Editing an antibody Fv against a DksA C4-type domain protein

The target was a DksA C4-type domain-containing protein from unclassified Halobacteriales, or possibly one domain of it: MADQTDTEEEQRTTEEEPEESTQEESLDEDIVVDIDSAADSETQLDQLQETVRNQNEEIDELQGLLMDLSTRVADDGGMGVCTDCHGAVVKTKGWFQPTTIECQRCGRVYHEY

The starting binder was an antibody Fv with heavy and light variable domains: VH: EVKLEESGGGLVQPGGSMKLSCVASGFSLKWSPVNWVRQSPEKGLEWVAEIGRKSSNYGTHYAESVKGRFTISRDDSKSSVYLQMNNLRPEDTGIYYCTRIVAYHLKYWGQGTLVTVSA VL: DIVLTQSPASLAVSLGQRATISCRASESVTYDGDSYLNWFQQKPGQPPKLLIYSASNLESGVPARFSGSGSGTDFSLNIHPMEEDDIAMYFCQQGVTESLTFGGGTKLEIK

Predicted starting complex, target first:
Amino acid sequence: MADQTDTEEEQRTTEEEPEESTQEESLDEDIVVDIDSAADSETQLDQLQETVRNQNEEIDELQGLLMDLSTRVADDGGMGVCTDCHGAVVKTKGWFQPTTIECQRCGRVYHEY
Amino acid sequence: EVKLEESGGGLVQPGGSMKLSCVASGFSLKWSPVNWVRQSPEKGLEWVAEIGRKSSNYGTHYAESVKGRFTISRDDSKSSVYLQMNNLRPEDTGIYYCTRIVAYHLKYWGQGTLVTVSA
Amino acid sequence: DIVLTQSPASLAVSLGQRATISCRASESVTYDGDSYLNWFQQKPGQPPKLLIYSASNLESGVPARFSGSGSGTDFSLNIHPMEEDDIAMYFCQQGVTESLTFGGGTKLEIK
Repeated sequence: MADQTDTEEEQRTTEEEPEESTQEESLDEDIVVDIDSAADSETQLDQLQETVRNQNEEIDELQGLLMDLSTRVADDGGMGVCTDCHGAVVKTKGWFQPTTIECQRCGRVYHEY
Repeated sequence: EVKLEESGGGLVQPGGSMKLSCVASGFSLKWSPVNWVRQSPEKGLEWVAEIGRKSSNYGTHYAESVKGRFTISRDDSKSSVYLQMNNLRPEDTGIYYCTRIVAYHLKYWGQGTLVTVSA
Repeated sequence: DIVLTQSPASLAVSLGQRATISCRASESVTYDGDSYLNWFQQKPGQPPKLLIYSASNLESGVPARFSGSGSGTDFSLNIHPMEEDDIAMYFCQQGVTESLTFGGGTKLEIK
């Protein structure tokens, strides 16, 4: 569990130390080792799930900031970047239709006046 | 990568009915108004119907030649638009395209589906 | 409905030369400084493809040899220099979200 799991996977061995013995060992501690190993795997899974959740939150926040920036740039007459397709996000004017800020490639609408 | 695919065309007798489907892939369809445009040798390209996106409350508009006979609808959860055509006439014969509006222009078109109305 | 009249109905142009296609609208399609007139190319067996929007704006991916001009009721599509790939039908179109109409088309060929 200590960050060395598989670190040493290199040549991984045991040591006692960071690098492993390469002796093959057929352990018949399977029941106990399997129980201990399953618990370690469950803990690693929980930690990975937490990391993924935190990364998803950060991605959502960054996407929101990008959408806000693109909308502001387009409102000032510039060109933003679409979060869905990377197309140009610009202020768009239609005949008898609302002015929008939208992607010129996929049509995603960021704002309607 | 953006693709529209029409289906449901075929041969039908005058007075009959037919339902066309248009399925979009690539970019989400929900942001776009969608139109049906038909083409025949005699009349060229003719606009048929439009359905707006959610912000227009899915407003619909029809050419006078089809008003009362055709009904356009959409299901954004299936990325699909439909054209129900009733009381078909020989002059409704043509290739029917679905096309989606992006930035107020007819930017993406399907390959079309042939509708033949013949006695 | 606004009627769009294209001329000529058929046009043959030598490679490397200029092709000019006209579209005349029965009513002005220019409103508040913006012209709501588009141009499409259609090759046999294919759907129409947008070339020019709002009279003069080149659609993404369309070669720079295509250009559009005009306002009010008189519009033109220019192709210079003419290339073999440009053999097609060309249509003008007005309207955007309610009542749309198309021109009758112009067949462009190599002379």

Residues are numbered sequentially along each chain, without an antibody numbering scheme. Every structure and binding effect described here was predicted by a model, and none was measured.

The site consisted of short strands and adjoining loops near the target's C-terminus. Heavy F27, W31, V102 and Y108 covered the target stretch from Q104 to V109, while heavy R53 and S55 reached target E112. Heavy Y104 lay against the target loop from T92 to P98. On that same loop, light V29, Y31 and Y36 touched target W95, and light D32 and D34 formed salt bridges with target K93. Each mutant was built from and compared with the parent, the best design at that point.

Light G95R with light T97V, both in CDR-L3, was computed to be favorable. The glycine had made no steady contact, whereas the arginine packed against target F96. The valine gave up threonine's hydrogen bond to target Q97 and only brushed target W95 and F96. Light Y36 left target G94, but the light V96 backbone gained a hydrogen bond to target W95, and light E98 met F96. Better coverage of these aromatic rings may explain the gain, though neither edit could be credited alone. This mutant became the parent.

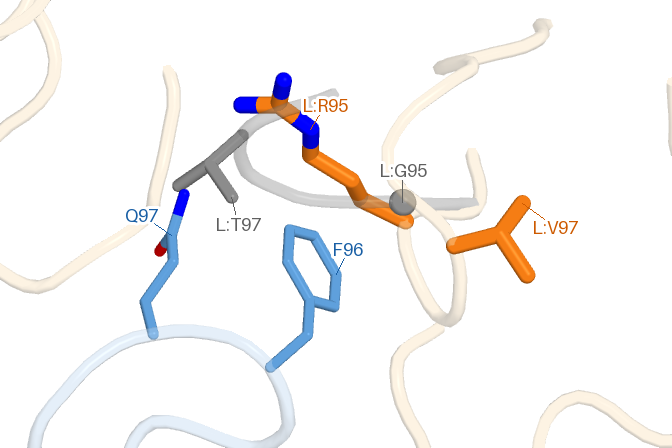
Light T97V and G95R near target F96 and Q97, with the old binder laid onto the new pose, old side chains in gray, new ones in orange and target residues in blue. These views use one predicted model apiece and draw its polar contacts as dashes; the text goes by what most predictions agree on, which may be fewer bonds.

Heavy G52Q left predicted binding essentially unchanged. The CDR-H2 glycine had no steady contact, and the glutamine merely grazed target Q97. There seemed to be room for a side chain but little for it to grip, and the parent was kept.

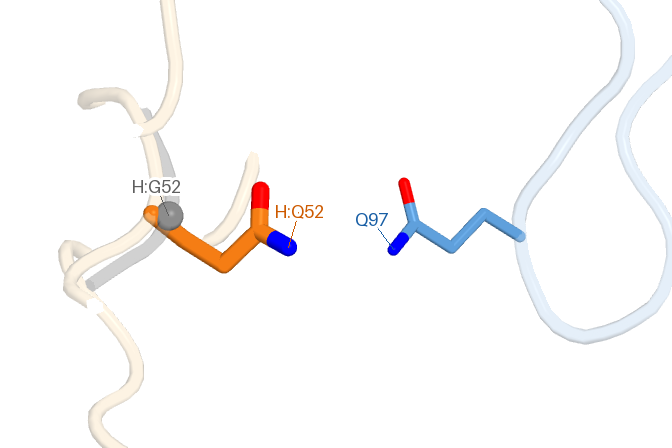
Heavy G52Q beside target Q97.

Heavy Y108D gave a predicted loss. This CDR-H3 tyrosine had packed against target R105 and hydrogen-bonded to its backbone. Aspartate did neither, although its charge might seem suited to an arginine. Heavy F27 also lost target C85, R105 and C106, and a new hydrogen bond from heavy K107 to the target Q104 backbone did not compensate. The tyrosine may have both gripped the target and supported heavy F27, and it was retained.

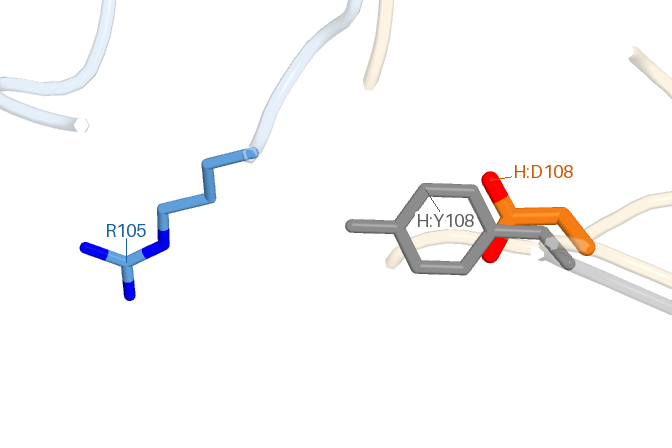
Heavy Y108D beside target R105.

Light D34A was computed to be about neutral. It removed this CDR-L1 residue's salt bridge to target K93, and the one from light D32 disappeared too. These pairs apparently contributed little, as often happens when water competes for charged groups. The edit was not carried forward.

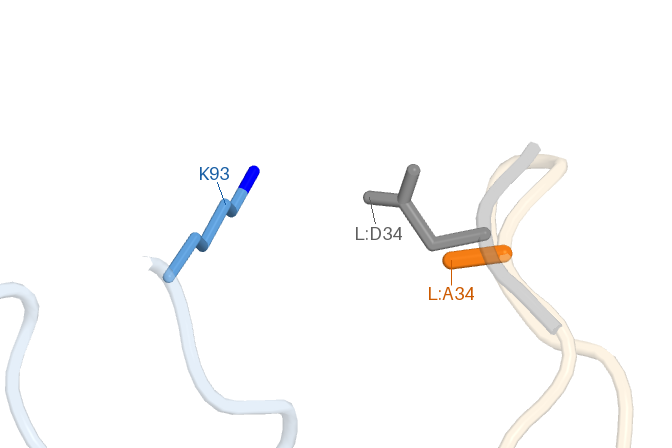
Light D34A beside target K93.

Heavy R53L produced a large predicted loss. In CDR-H2, the arginine had lain against target V109 and formed a salt bridge with target E112. Leucine made no steady contact, and heavy S55 lost its hydrogen bond to E112 as well. Heavy K107 picked up the target Q104 backbone, but this edge of the site probably needed arginine's reach and positive charge. The parent stayed.

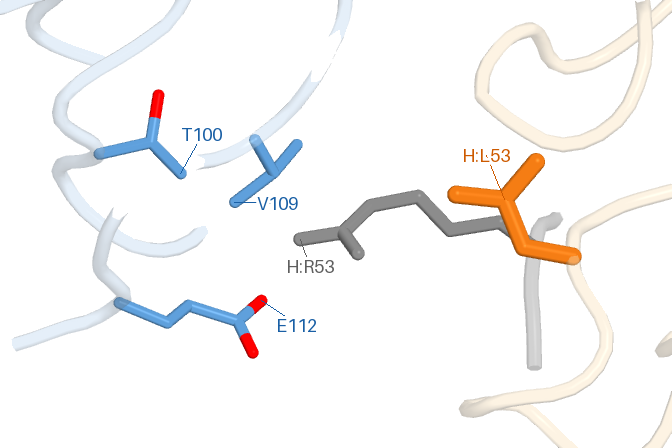
Heavy R53L with target T100, V109 and E112.

Heavy Y104H, in CDR-H3, brought a predicted gain. Tyrosine had packed against target T92, K93, G94 and Q97 and hydrogen-bonded to the target P98 backbone. Histidine kept that bond and the packing on T92 and Q97, and added a hydrogen bond to the K93 backbone. Although light E98 slipped off target F96, the compact ring with its two nitrogens may have better matched the loop's exposed backbone. This mutant became the parent.

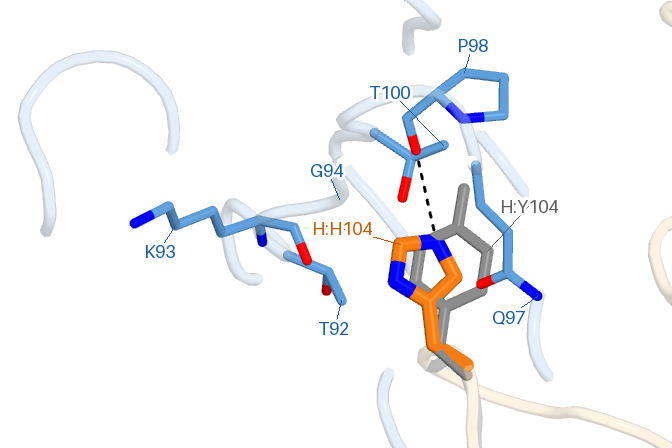
Heavy Y104H among target T92, K93, G94, Q97, P98 and T100.

Heavy W31L with light Y31L was computed to be strongly unfavorable. The CDR-H1 tryptophan had covered target G107, R108 and V109, which leucine scarcely reached. The light-chain leucine still packed against target W95, as the tyrosine had. Heavy F27 lost target R105, heavy R53 lost target V109, and light D32 lost its salt bridge. The contacts pointed toward the missing tryptophan surface, but the edits were not separated, and both were discarded.

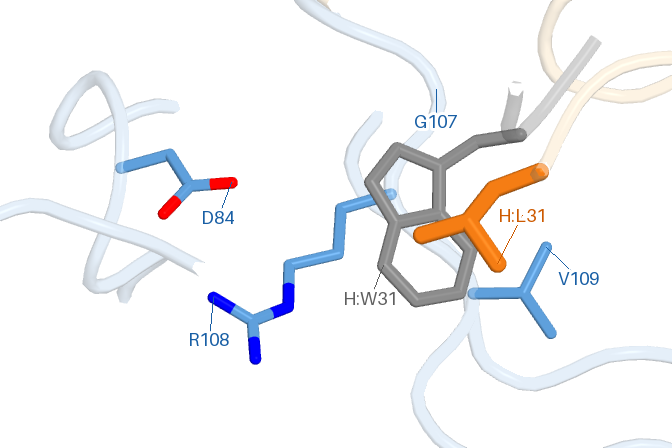
Heavy W31L with target D84, G107, R108 and V109.

Light Y31P was computed to be favorable. Proline packed against target W95 just as tyrosine had, so the difference lay around it. Light D32 now touched W95 too, light E98 returned to target F96, and heavy H104 gained a hydrogen bond to the target T92 backbone. Proline's small, rigid ring may have shaped CDR-L1 for a closer fit around the tryptophan. This mutant became the parent.

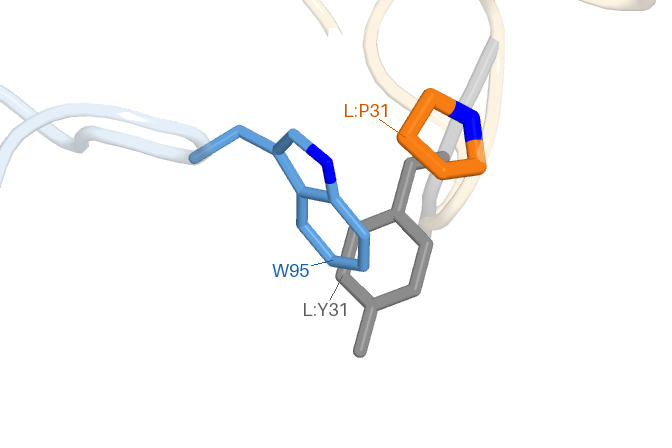
Light Y31P beside target W95, with the old binder laid onto the new pose.

Heavy K30N made no appreciable predicted difference. Neither lysine nor asparagine held a steady target contact from this CDR-H1 position, consistent with the lack of effect. The parent was unchanged.

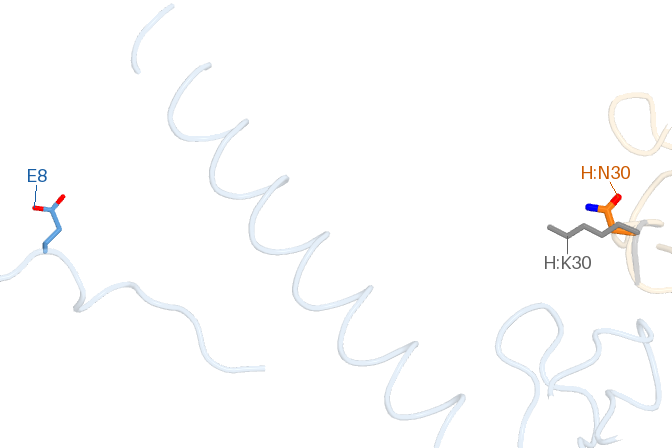
Heavy K30N shown with target E8.

Light R95Y led to a large predicted loss. Arginine had packed against target F96, but tyrosine made only glancing contact, and light D34 stopped packing on target K93. Contacts gained by heavy A103 with target T92 and E102, and by light Y36 with target G94, did not make up for this. A flexible arginine could perhaps settle against F96 where a rigid ring could not, and it was kept.

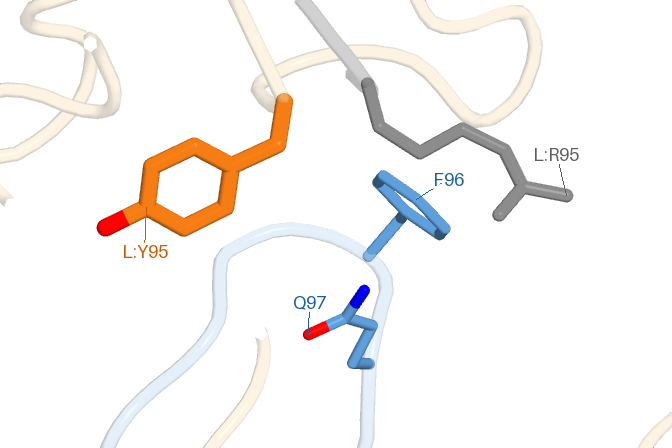
Light R95Y near target F96 and Q97.

Light D32L with light D34W was computed to be unfavorable. Leucine preserved the packing on target W95, tryptophan found no steady contact, and both salt bridges to target K93 vanished. Light D34A had shed those bridges harmlessly in an earlier parent, so the cost may instead have come from placing bulky hydrophobic groups beside a lysine. Neither edit could be singled out, and neither was kept.

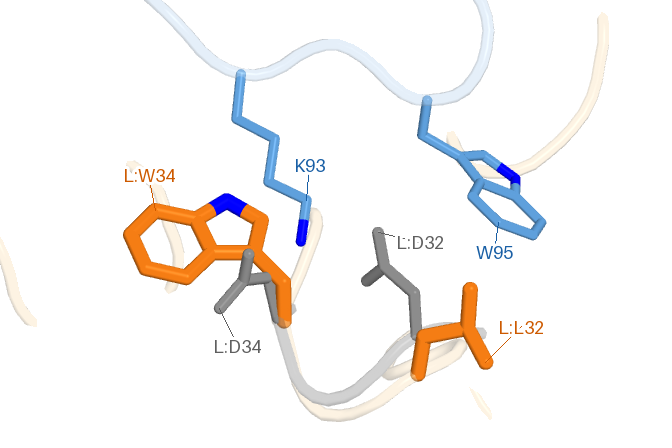
Light D32L and D34W near target K93 and W95.

Light R95F gave a predicted loss. Phenylalanine traded arginine's packing on target F96 for faint contact with F96 and Q97. Light Y36 regained target G94, but light D34 lost its packing on target K93, and light V96 lost its backbone hydrogen bond to target W95. Again an aromatic ring seemed to fit poorly, though the contacts did not explain why tyrosine had fared worse. Arginine stayed.

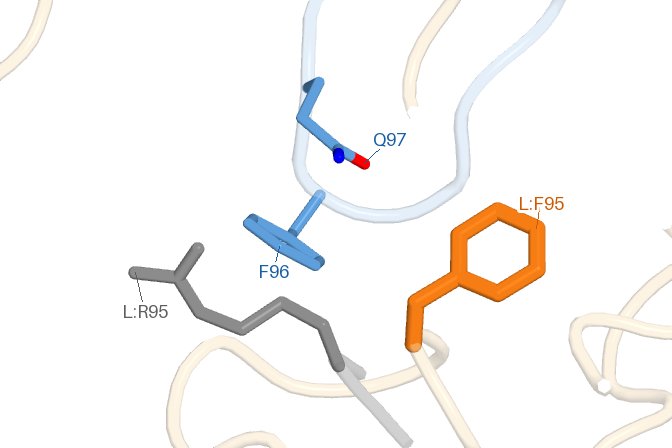
Light R95F near target F96 and Q97.

Heavy V102A with light D34E was computed to be strongly unfavorable. The CDR-H3 valine had nestled against target Q104, C106 and G107, whereas alanine only skimmed that region. Heavy W31 also lost target G107, while light Y36 gained target G94. The glutamate barely reached target K93, with which aspartate had formed a salt bridge. This mutant alone could not apportion the loss between the edits, and it was set aside.

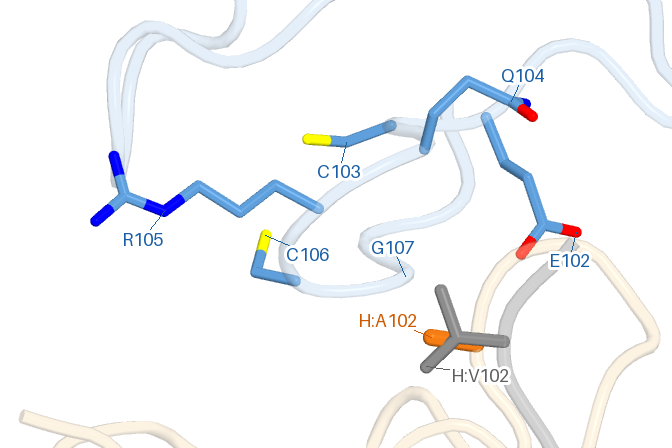
Heavy V102A with target E102, C103, Q104, R105, C106 and G107.

Heavy Y108V resulted in a predicted loss. Like aspartate, valine lost both the packing and the backbone hydrogen bond at target R105, and heavy F27 again came away from target C85, R105 and C106. A new hydrogen bond from heavy E50 to target Q97 did not offset this. Since a charged and a hydrophobic replacement behaved alike, tyrosine's long ring and hydroxyl probably mattered, and it remained.

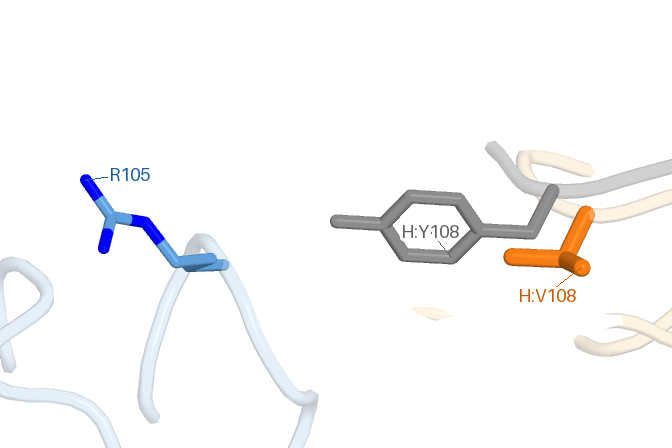
Heavy Y108V beside target R105.

Light D34E on its own was computed to be roughly neutral. Glutamate again exchanged aspartate's packing and salt bridge for a faint touch on target K93, echoing the tolerance of alanine here. This implicated heavy V102A in the earlier large loss, probably through the space left by shortening the valine. The parent was retained.

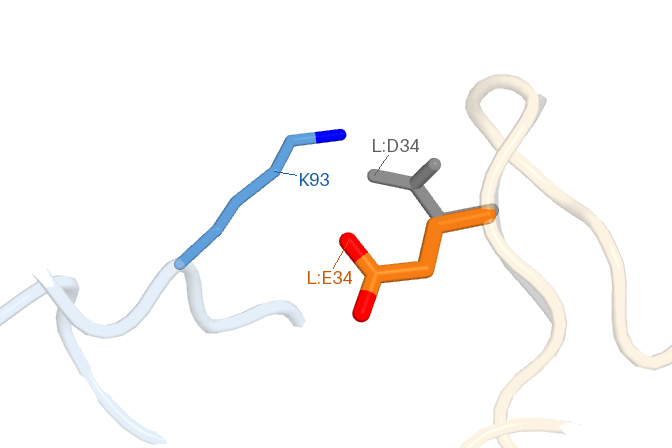
Light D34E beside target K93.

Heavy P33E with light P31Y caused a large predicted loss. At the CDR-H1 position, both proline and glutamate only grazed target Q97. The restored light-chain tyrosine still packed on target W95, but light D32 lost W95, and heavy H104 lost its bond to the target T92 backbone. Undoing the favorable light Y31P presumably explained part of the loss. Heavy P33E may have added to it, though its contacts did not show how. Neither edit was kept.

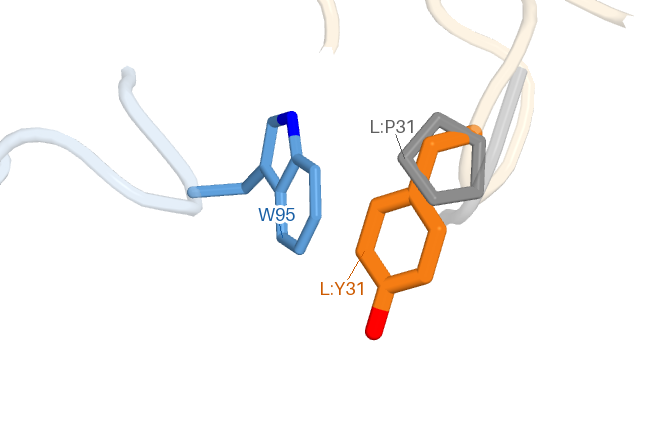
Light P31Y beside target W95.

The best design carried heavy Y104H and light Y31P, G95R and T97V. It showed a large predicted gain over the start, with moderate confidence in the modelled interface.

Its sequence was: VH: EVKLEESGGGLVQPGGSMKLSCVASGFSLKWSPVNWVRQSPEKGLEWVAEIGRKSSNYGTHYAESVKGRFTISRDDSKSSVYLQMNNLRPEDTGIYYCTRIVAHHLKYWGQGTLVTVSA VL: DIVLTQSPASLAVSLGQRATISCRASESVTPDGDSYLNWFQQKPGQPPKLLIYSASNLESGVPARFSGSGSGTDFSLNIHPMEEDDIAMYFCQQRVVESLTFGGGTKLEIK

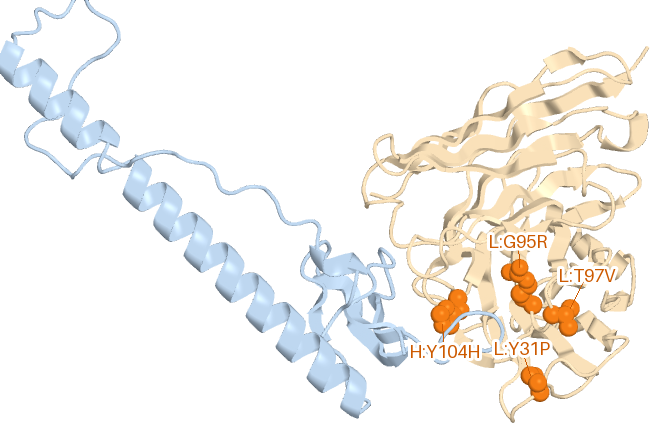
The whole final complex, with the target in pale blue, the binder in pale orange and side chains that differ from the start as orange spheres.

Against this target, the predictions favored close coverage of two neighboring patches. Along target Q104 to E112, they favored tyrosine at heavy 108 for target R105, valine at heavy 102 for packing, and a long, positive arginine at heavy 53 for target E112. Tryptophan at heavy 31 probably belonged with these, although it was only changed alongside another edit. On the target loop from T92 to P98, they favored histidine at heavy 104 for backbone hydrogen bonds, proline at light 31 against target W95, and arginine at light 95 against target F96.

Heavy 30, heavy 52 and light 34 tolerated the single edits tried, and the salt bridges to target K93 appeared dispensable. The predictions argued against shrinking the heavy-chain anchors, placing an aromatic ring at light 95, or replacing both light D32 and D34 with bulky hydrophobic side chains.